Mutational analysis of a minibinder against a DUF302 domain-containing protein

The starting design is a 91-residue minibinder that lays a short strand and two helices against a bacterial DUF302 domain-containing protein. All structures and binding outcomes described here are computational predictions, not measurements.

Target sequence: MTLGAYGQPRYGITKTLDGVSMDQAVAAVTQALAAEGFGILSEIDVQSTLKQKIDVSIGGYRILGACSPALAHQALSAEPGIGLLMPCNVVVAEEPEGIVVSIVDPVALFEPLRRDDLREFAEQVRGQLTRAMDTL

Starting binder sequence: GSKSFKSKDDFARWYGRNLVRFLERFREEVETNPDLEELLNMFGNFEETLAAFRKDYAEIDEPSEELVALKERAEALIADIRRRLAEKAAS

Predicted structure:
Amino acid sequence: MTLGAYGQPRYGITKTLDGVSMDQAVAAVTQALAAEGFGILSEIDVQSTLKQKIDVSIGGYRILGACSPALAHQALSAEPGIGLLMPCNVVVAEEPEGIVVSIVDPVALFEPLRRDDLREFAEQVRGQLTRAMDTL
Amino acid sequence: GSKSFKSKDDFARWYGRNLVRFLERFREEVETNPDLEELLNMFGNFEETLAAFRKDYAEIDEPSEELVALKERAEALIADIRRRLAEKAAS
């Protein structure tokens, strides 16, 4: 059983890599993010979790939590509740055409906060994430 | 856009080219950025990406000439950056 097509979510920046394993795709995005000061703090293996917990089989699907500590401190200092919207989630997922790599668009994510300072911050972060994704 | 790789060596060369480029830029930043804590965080992230490169490299029986050169260059860059960071921490 497979999920429907991942698509091009409007709240994300998405690329596809062909001819790589899931682990290679994770390494590729991890490297790109490292160049922008982001490290990976967390990982959720959705494929294994669904199989283990409810006996459902899907293709590979991993969610990584990317964090730049300096940016995190800046955001938390401005809005302590912003932790509900962090870290930056990265999805790495198997599809027939290859491996999808998709990262959240922080401008879309922070829009409901209605704060100009956080919108400007999110635009800066989106610039860094776009640069990272452009290397893929 | 999408990217396609034809072999383990093909992916490893692409990964290594990016790693070298990123490390060269980071080395320049070490010289000008006064924020040692930020630099040490970035260095740690790069050490993890170098570890991934070493693993991929070790799995290739007959690496291409370019891949060998990229491996040597990446190792040299990391060593140089570590030395420069140590000097900065001591000053």
């Amino acid at each position: 059983m497979t999920l429907g097509a991942y698509g091009q979510p409007r709240y994300g920046i998405t690329k596809t890599l062909d001819g790589v394993s899931m682990d290679q795709a994770v390494a590729a995005v991890t490297q790109a993010l490292a160049a922008e000061g982001f490290g990976i703090l967390s990982e959720i293996d959705v494929q294994s979790t669904l199989k283990q917990k409810i006996d459902v089989s899907i293709g590979g699907y991993r969610i990584l939590g990317a964090c730049s500590p300096a940016l995190a401190h800046q955001a938390l200092s401005a809005e302590p509740g912003i932790g509900l919207l962090m870290p930056c989630n990265v999805v790495v997922a198997e599809e027939p055409e290859g491996i999808v790599v998709s990262i959240v668009d922080p401008v879309a994510l922070f829009e409901p906060l209605r704060r100009d300072d956080l919108r400007e911050f999110a635009e800066q972060v989106r610039g860094q994430l776009t640069r990272a994704m452009d290397t893929l | 856009g999408s990217k396609s790789f034809k072999s383990k060596d093909d992916f490893a060369r692409w990964y290594g080219r990016n790693l070298v480029r990123f490390l060269e830029r980071f080395r320049e930043e070490v010289e000008t950025n006064p924020d040692l804590e930020e630099l040490l965080n970035m260095f740690g992230n790069f050490e993890e990406t170098l570890a991934a490169f070493r693993k991929d490299y070790a799995e290739i029986d007959e690496p291409s000439e370019e891949l060998v050169a990229l491996k040597e260059r990446a190792e040299a860059l990391i060593a140089d950056i570590r030395r420069r960071l140590a000097e900065k921490a001591a000053s």

The binder's strand pairs with a target strand through backbone hydrogen bonds from K3 and F5 to target T16 and D18. On its first helix, F11, W14, Y15 and F22 cover a surface running from target V20 along the helix bearing Q24, A28, Q31 and A35, and reach the target's terminal T135 and L136. Its second helix sets N45, F46 and T49 against the same target helix, and N41 against target P69. Each binder mutant is compared with the parent sequence, meaning the best design up to that point.

F11H+N45F is predicted to weaken binding greatly. In the first helix, histidine keeps only target Q24, giving up V20 and A28, and the backbone bond from binder K3 to target T16 disappears. In the second, F45 extends from target A34 to G37, F38, G39 and P69. The broader contact may fail to repay the lost hydrophobic packing, although either mutation could be responsible.

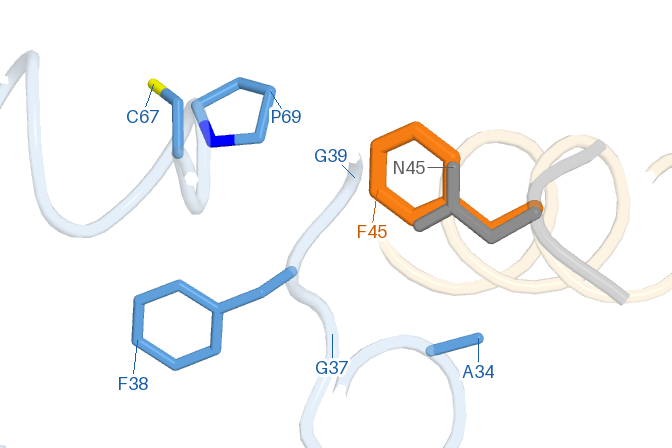
N45F beside target A34, G37, F38, G39 and P69, with the old side chain in gray, the new one in orange and target residues in blue. Only one of the repeated predictions is pictured each time, with dashes for its possible hydrogen bonds; the text counts only contacts that most of the models share.

Y15T+F22I also lowers predicted affinity. Both aromatic rings lie along the target helix in the parent sequence. T15 retains a backbone bond to target Q31 but loses the packing against A27, A28 and Q31, while I22 keeps target A35 and releases Q31 and T135. The shorter, branched side chains probably cover too little of this surface.

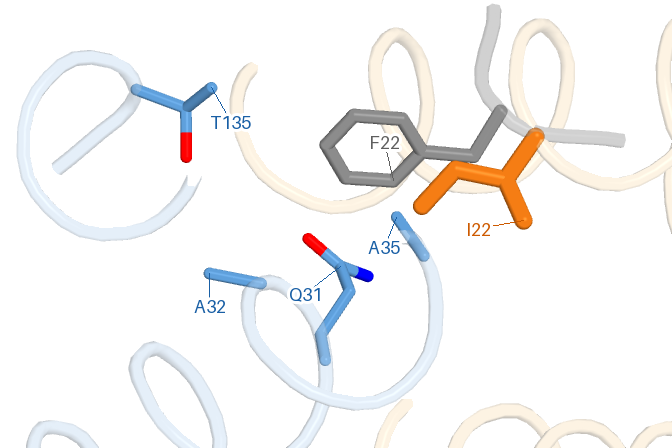
F22I with target Q31, A35 and T135.

With G1Y+Y15L, binding is expected to weaken. The terminal Y1 gains a backbone bond to target T16, and binder K3 and L19 add contacts with target L136 and Q31, respectively. L15 still meets target A28 and Q31 but misses A27, which suggests that leucine is an incomplete substitute for a flat ring here.

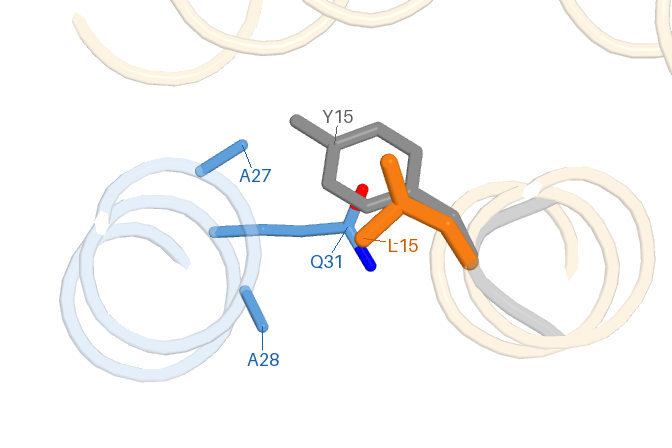
Y15L against target A27, A28 and Q31.

N41F is predicted to strengthen binding, and this mutant becomes the parent sequence. Where asparagine in the second helix touches only target P69, phenylalanine also covers G39, and binder N45 gains a hydrogen bond to the backbone of target F38. Glycine leaves its backbone exposed and proline offers a nonpolar ring, so together they plausibly make a good seat for an aromatic side chain.

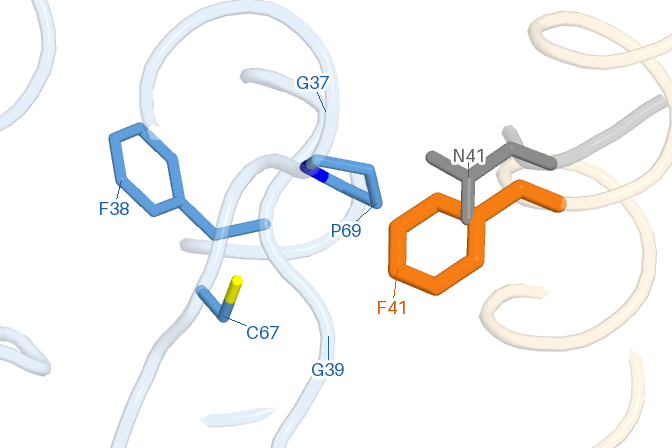
N41F near target G39 and P69.

S2Y+F11S sharply reduces predicted affinity. On the strand, Y2 keeps target T16 and adds packing and a hydrogen bond with D18, while binder N18 bonds to the backbone of target T135. S11, however, only grazes target V20, where phenylalanine rests on both V20 and Q24. Added polar contacts apparently cannot replace that hydrophobic anchor.

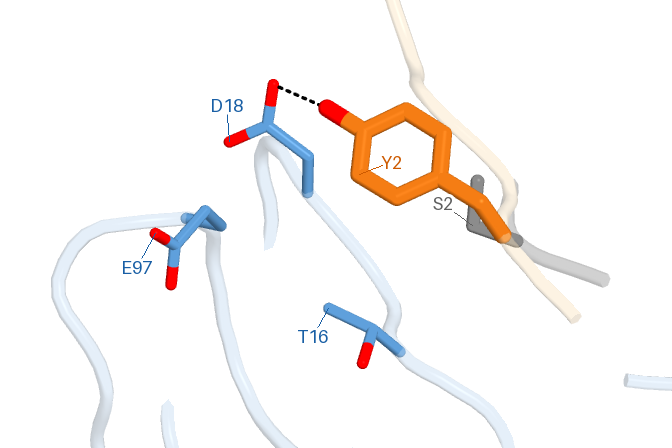
S2Y alongside target T16, D18 and E97.

For K3R+F46L, the prediction is weaker binding. R3 preserves the strand pairing and adds a hydrogen bond to the backbone of target L136. In the second helix, L46 scarcely reaches target A34, whereas F46 covers A34 and A35. The lost ring is the likelier cause, since small alanines leave room for a bulky partner.

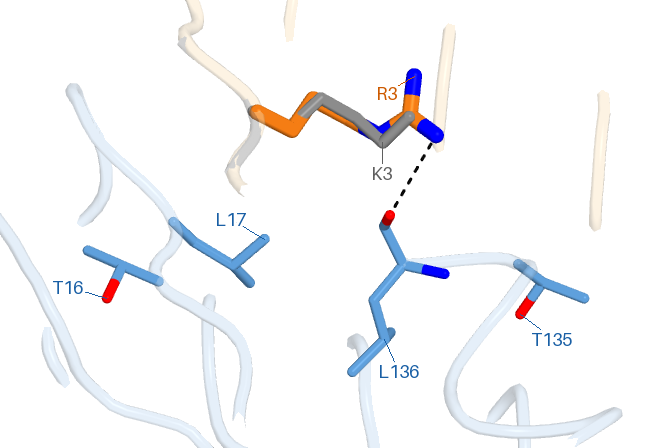
K3R among target T16, L17, T135 and L136.

F41Q is predicted to weaken binding. Glutamine holds target P69 but uncovers G39, and binder M42 loses its contact with target G37. This single mutation recreates the limited footprint of the original asparagine and supports a preference for a ring over an amide.

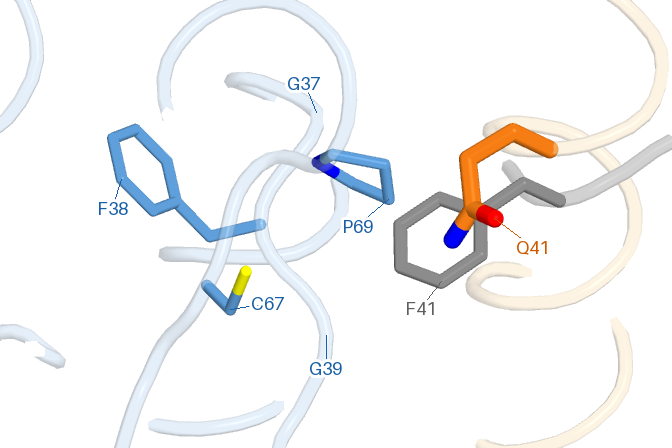
F41Q near target G37, G39 and P69.

Modelled binding weakens with W14V+Y15S. V14 has no lasting contact, where tryptophan spans target A28 and L136. S15 adds a hydrogen bond to target Q31 but surrenders the tyrosine's packing. New contacts from binder F5 to target L17 and from binder N18 to target T135 seem insufficient to offset removing two large rings from the first helix.

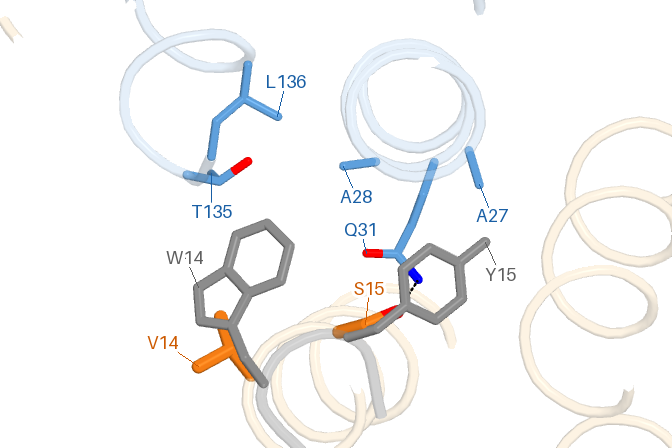
W14V and Y15S with target A27, A28, Q31 and L136.

F5Y causes a large drop in predicted affinity. Tyrosine keeps this strand position's backbone bond to target D18 and its packing against V20. Nearby, binder S4 gains packing with target D18, while binder G1 loses the backbone bond to target T16 that it makes in the parent sequence. These changes do not readily explain so large an effect, though the added hydroxyl may be poorly accommodated in a nonpolar site.

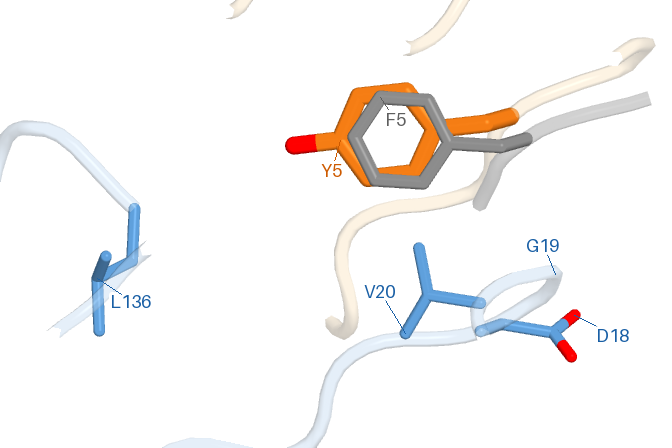
F5Y beside target D18, G19, V20 and L136.

Y15F+M42R leaves predicted binding about the same, and the parent sequence is retained. F15 reproduces the tyrosine's contacts with target A27, A28 and Q31, implying that the hydroxyl is dispensable. In the second helix, R42 lies against target G37 as methionine does, and binder T49 loses target T30 without an evident net cost.

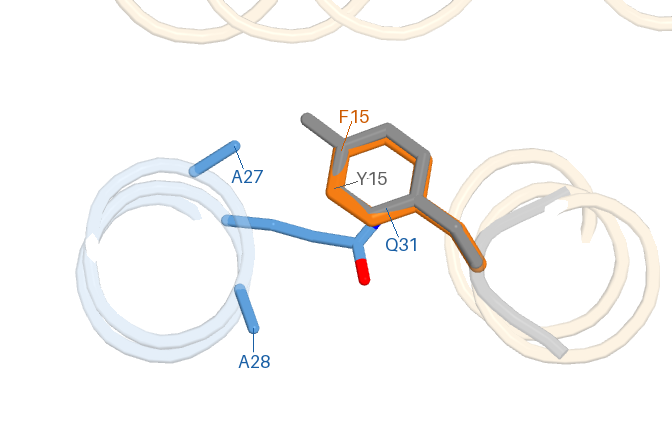
Y15F against target A27, A28 and Q31.

F41I+M42R is expected to weaken binding substantially. I41 leaves target G39 and only brushes P69, and the bond from binder N45 to target F38 is lost. R42 keeps target G37 and is tolerated in the preceding mutant, so suspicion falls on isoleucine. Hydrophobicity without a ring's reach and flatness seems inadequate at position 41.

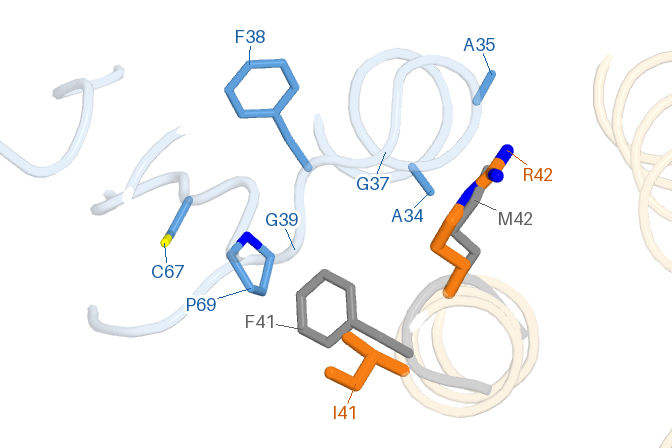
F41I and M42R with target G37, F38, G39 and P69.

L19R weakens computed binding. Leucine in the first helix makes only marginal contact with target Q31, whereas arginine packs against it and forms a hydrogen bond, and binder Y15 gains another bond to it. The contacts do not explain the loss; the cost of partly burying a charge is one possibility.

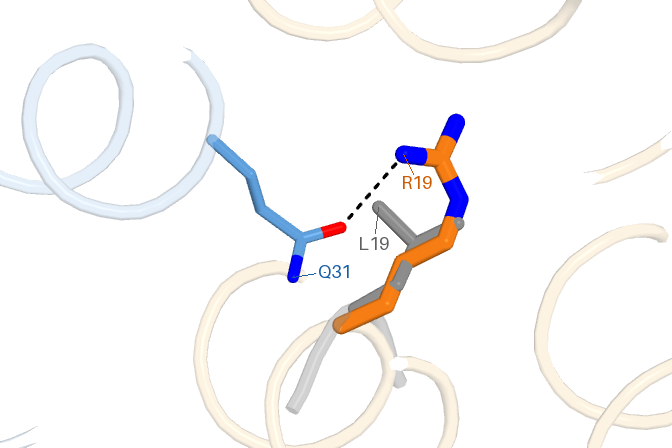
L19R next to target Q31.

S2R+T49V raises predicted affinity, and both mutations enter the parent sequence. Where serine simply rests on target T16, R2 forms salt bridges with target D18 and E97 and bonds to the E97 backbone. In the second helix, V49 keeps the threonine's contacts with target T30 and Q31. Binder S4 and N45 lose their hydrogen bonds to the target, and N45 also leaves target A34. Charge complementarity is an attractive explanation, but a contribution from the less polar valine cannot be separated from it.

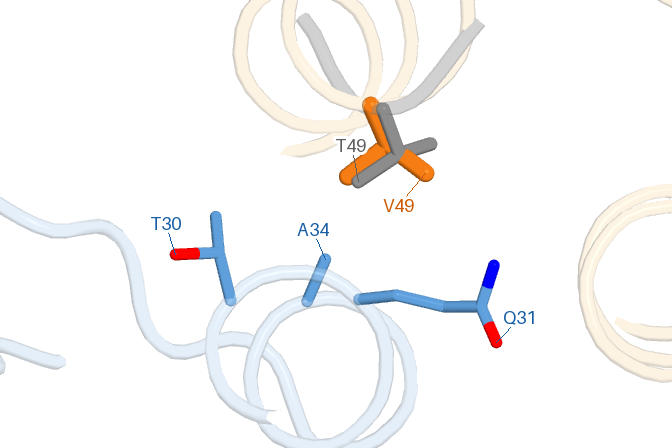
T49V beside target T30, Q31 and A34.

K3L makes little difference to predicted binding and is not kept. Leucine adds packing with target L17 and retains L136 and the backbone bond to D18, but binder positions 1 and 3 lose their backbone bonds to target T16. Renewed contacts from binder S4 to target D18 and from binder F46 to target A35 may help balance the exchange.

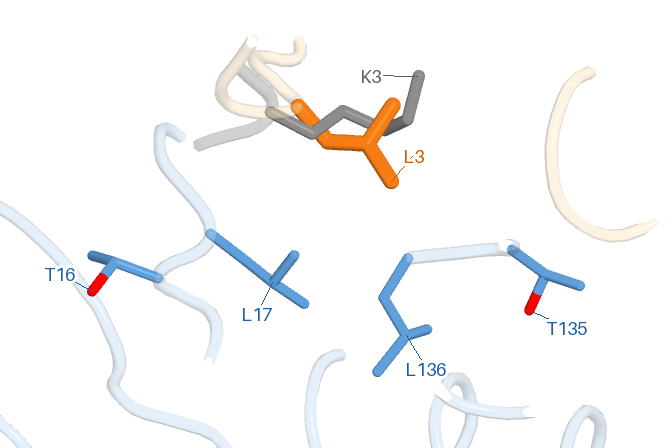
K3L among target T16, L17 and L136.

K3R+F22N is predicted to strengthen binding and gives the new parent sequence. R3 keeps the strand pairing and adds hydrogen bonds to the backbones of target T135 and L136. N22 trades the ring's packing on target Q31, A35 and T135 for a hydrogen bond to Q31. Binder L19 gains a backbone bond to the same glutamine, while binder M42 leaves target G37. Arginine plausibly suits the backbone oxygens at the target's terminus, but K3R also occurs in the unfavorable pairing with F46L, and neither mutation here is tested alone.

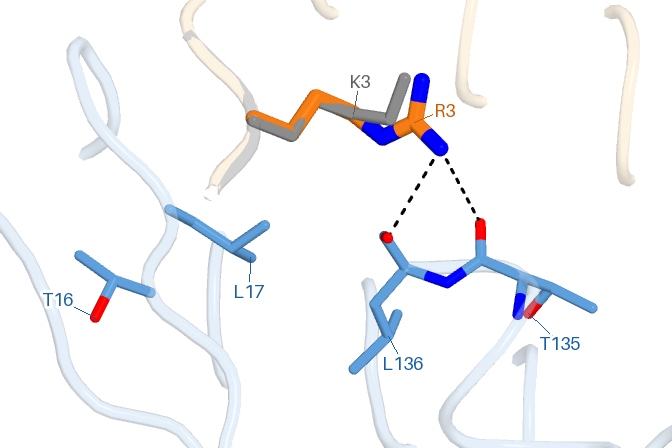
K3R with target T16, T135 and L136.

Predicted affinity is essentially unchanged by R3Q+Y15F, so the parent sequence stands. Q3 preserves the strand pairing and the contacts with target L136, losing only the bond to T135, and F15 again matches tyrosine. A positive charge at binder position 3 therefore appears unnecessary.

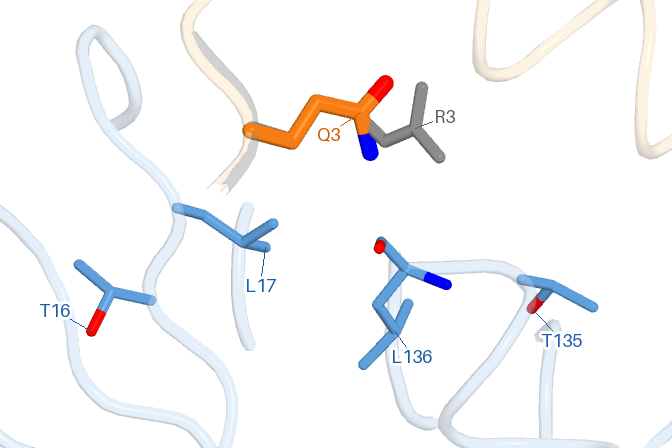
R3Q beside target T16, T135 and L136.

M42K has no appreciable effect on modelled binding and is not adopted. Methionine has no persistent target contact in this parent sequence, and lysine merely skims target G37, consistent with a position at the rim of the interface.

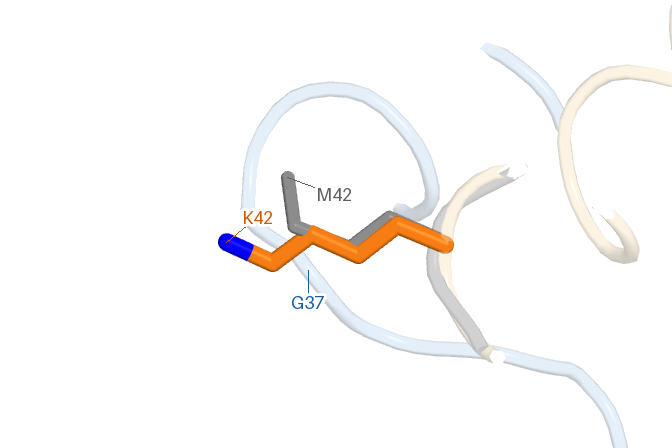
M42K next to target G37.

The best design overall carries S2R+K3R+F22N+N41F+T49V. It is predicted to bind far more strongly than the starting design, and its interface is modelled with confidence.

Final binder sequence: GRRSFKSKDDFARWYGRNLVRNLERFREEVETNPDLEELLFMFGNFEEVLAAFRKDYAEIDEPSEELVALKERAEALIADIRRRLAEKAAS

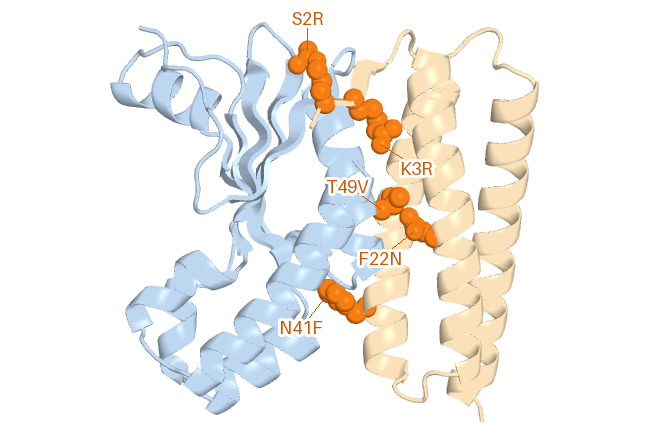
The final complex, with the target in pale blue, the binder in pale orange and side chains that differ from the start as orange spheres.

The predictions favor a binder that pairs its strand with target T16 and D18 and covers the neighboring small, nonpolar residues with aromatic rings. Single mutations give the clearest evidence, supporting phenylalanine at binder position 41, over target G39 and P69, and at position 5, against target V20. Paired mutations suggest keeping binder F11, W14, F46 and either tyrosine or phenylalanine at position 15. Polar groups are favored at particular sites: arginine at position 2 near target D18 and E97, in combination with valine at 49, and a long hydrogen bond donor at position 3 near the target's terminus, in combination with asparagine at 22 facing target Q31. Binder position 42 appears permissive. The predictions disfavor shrinking the rings at 11, 14, 15 and 46, adding a hydroxyl at 5, placing arginine at 19, and using an amide or isoleucine at 41.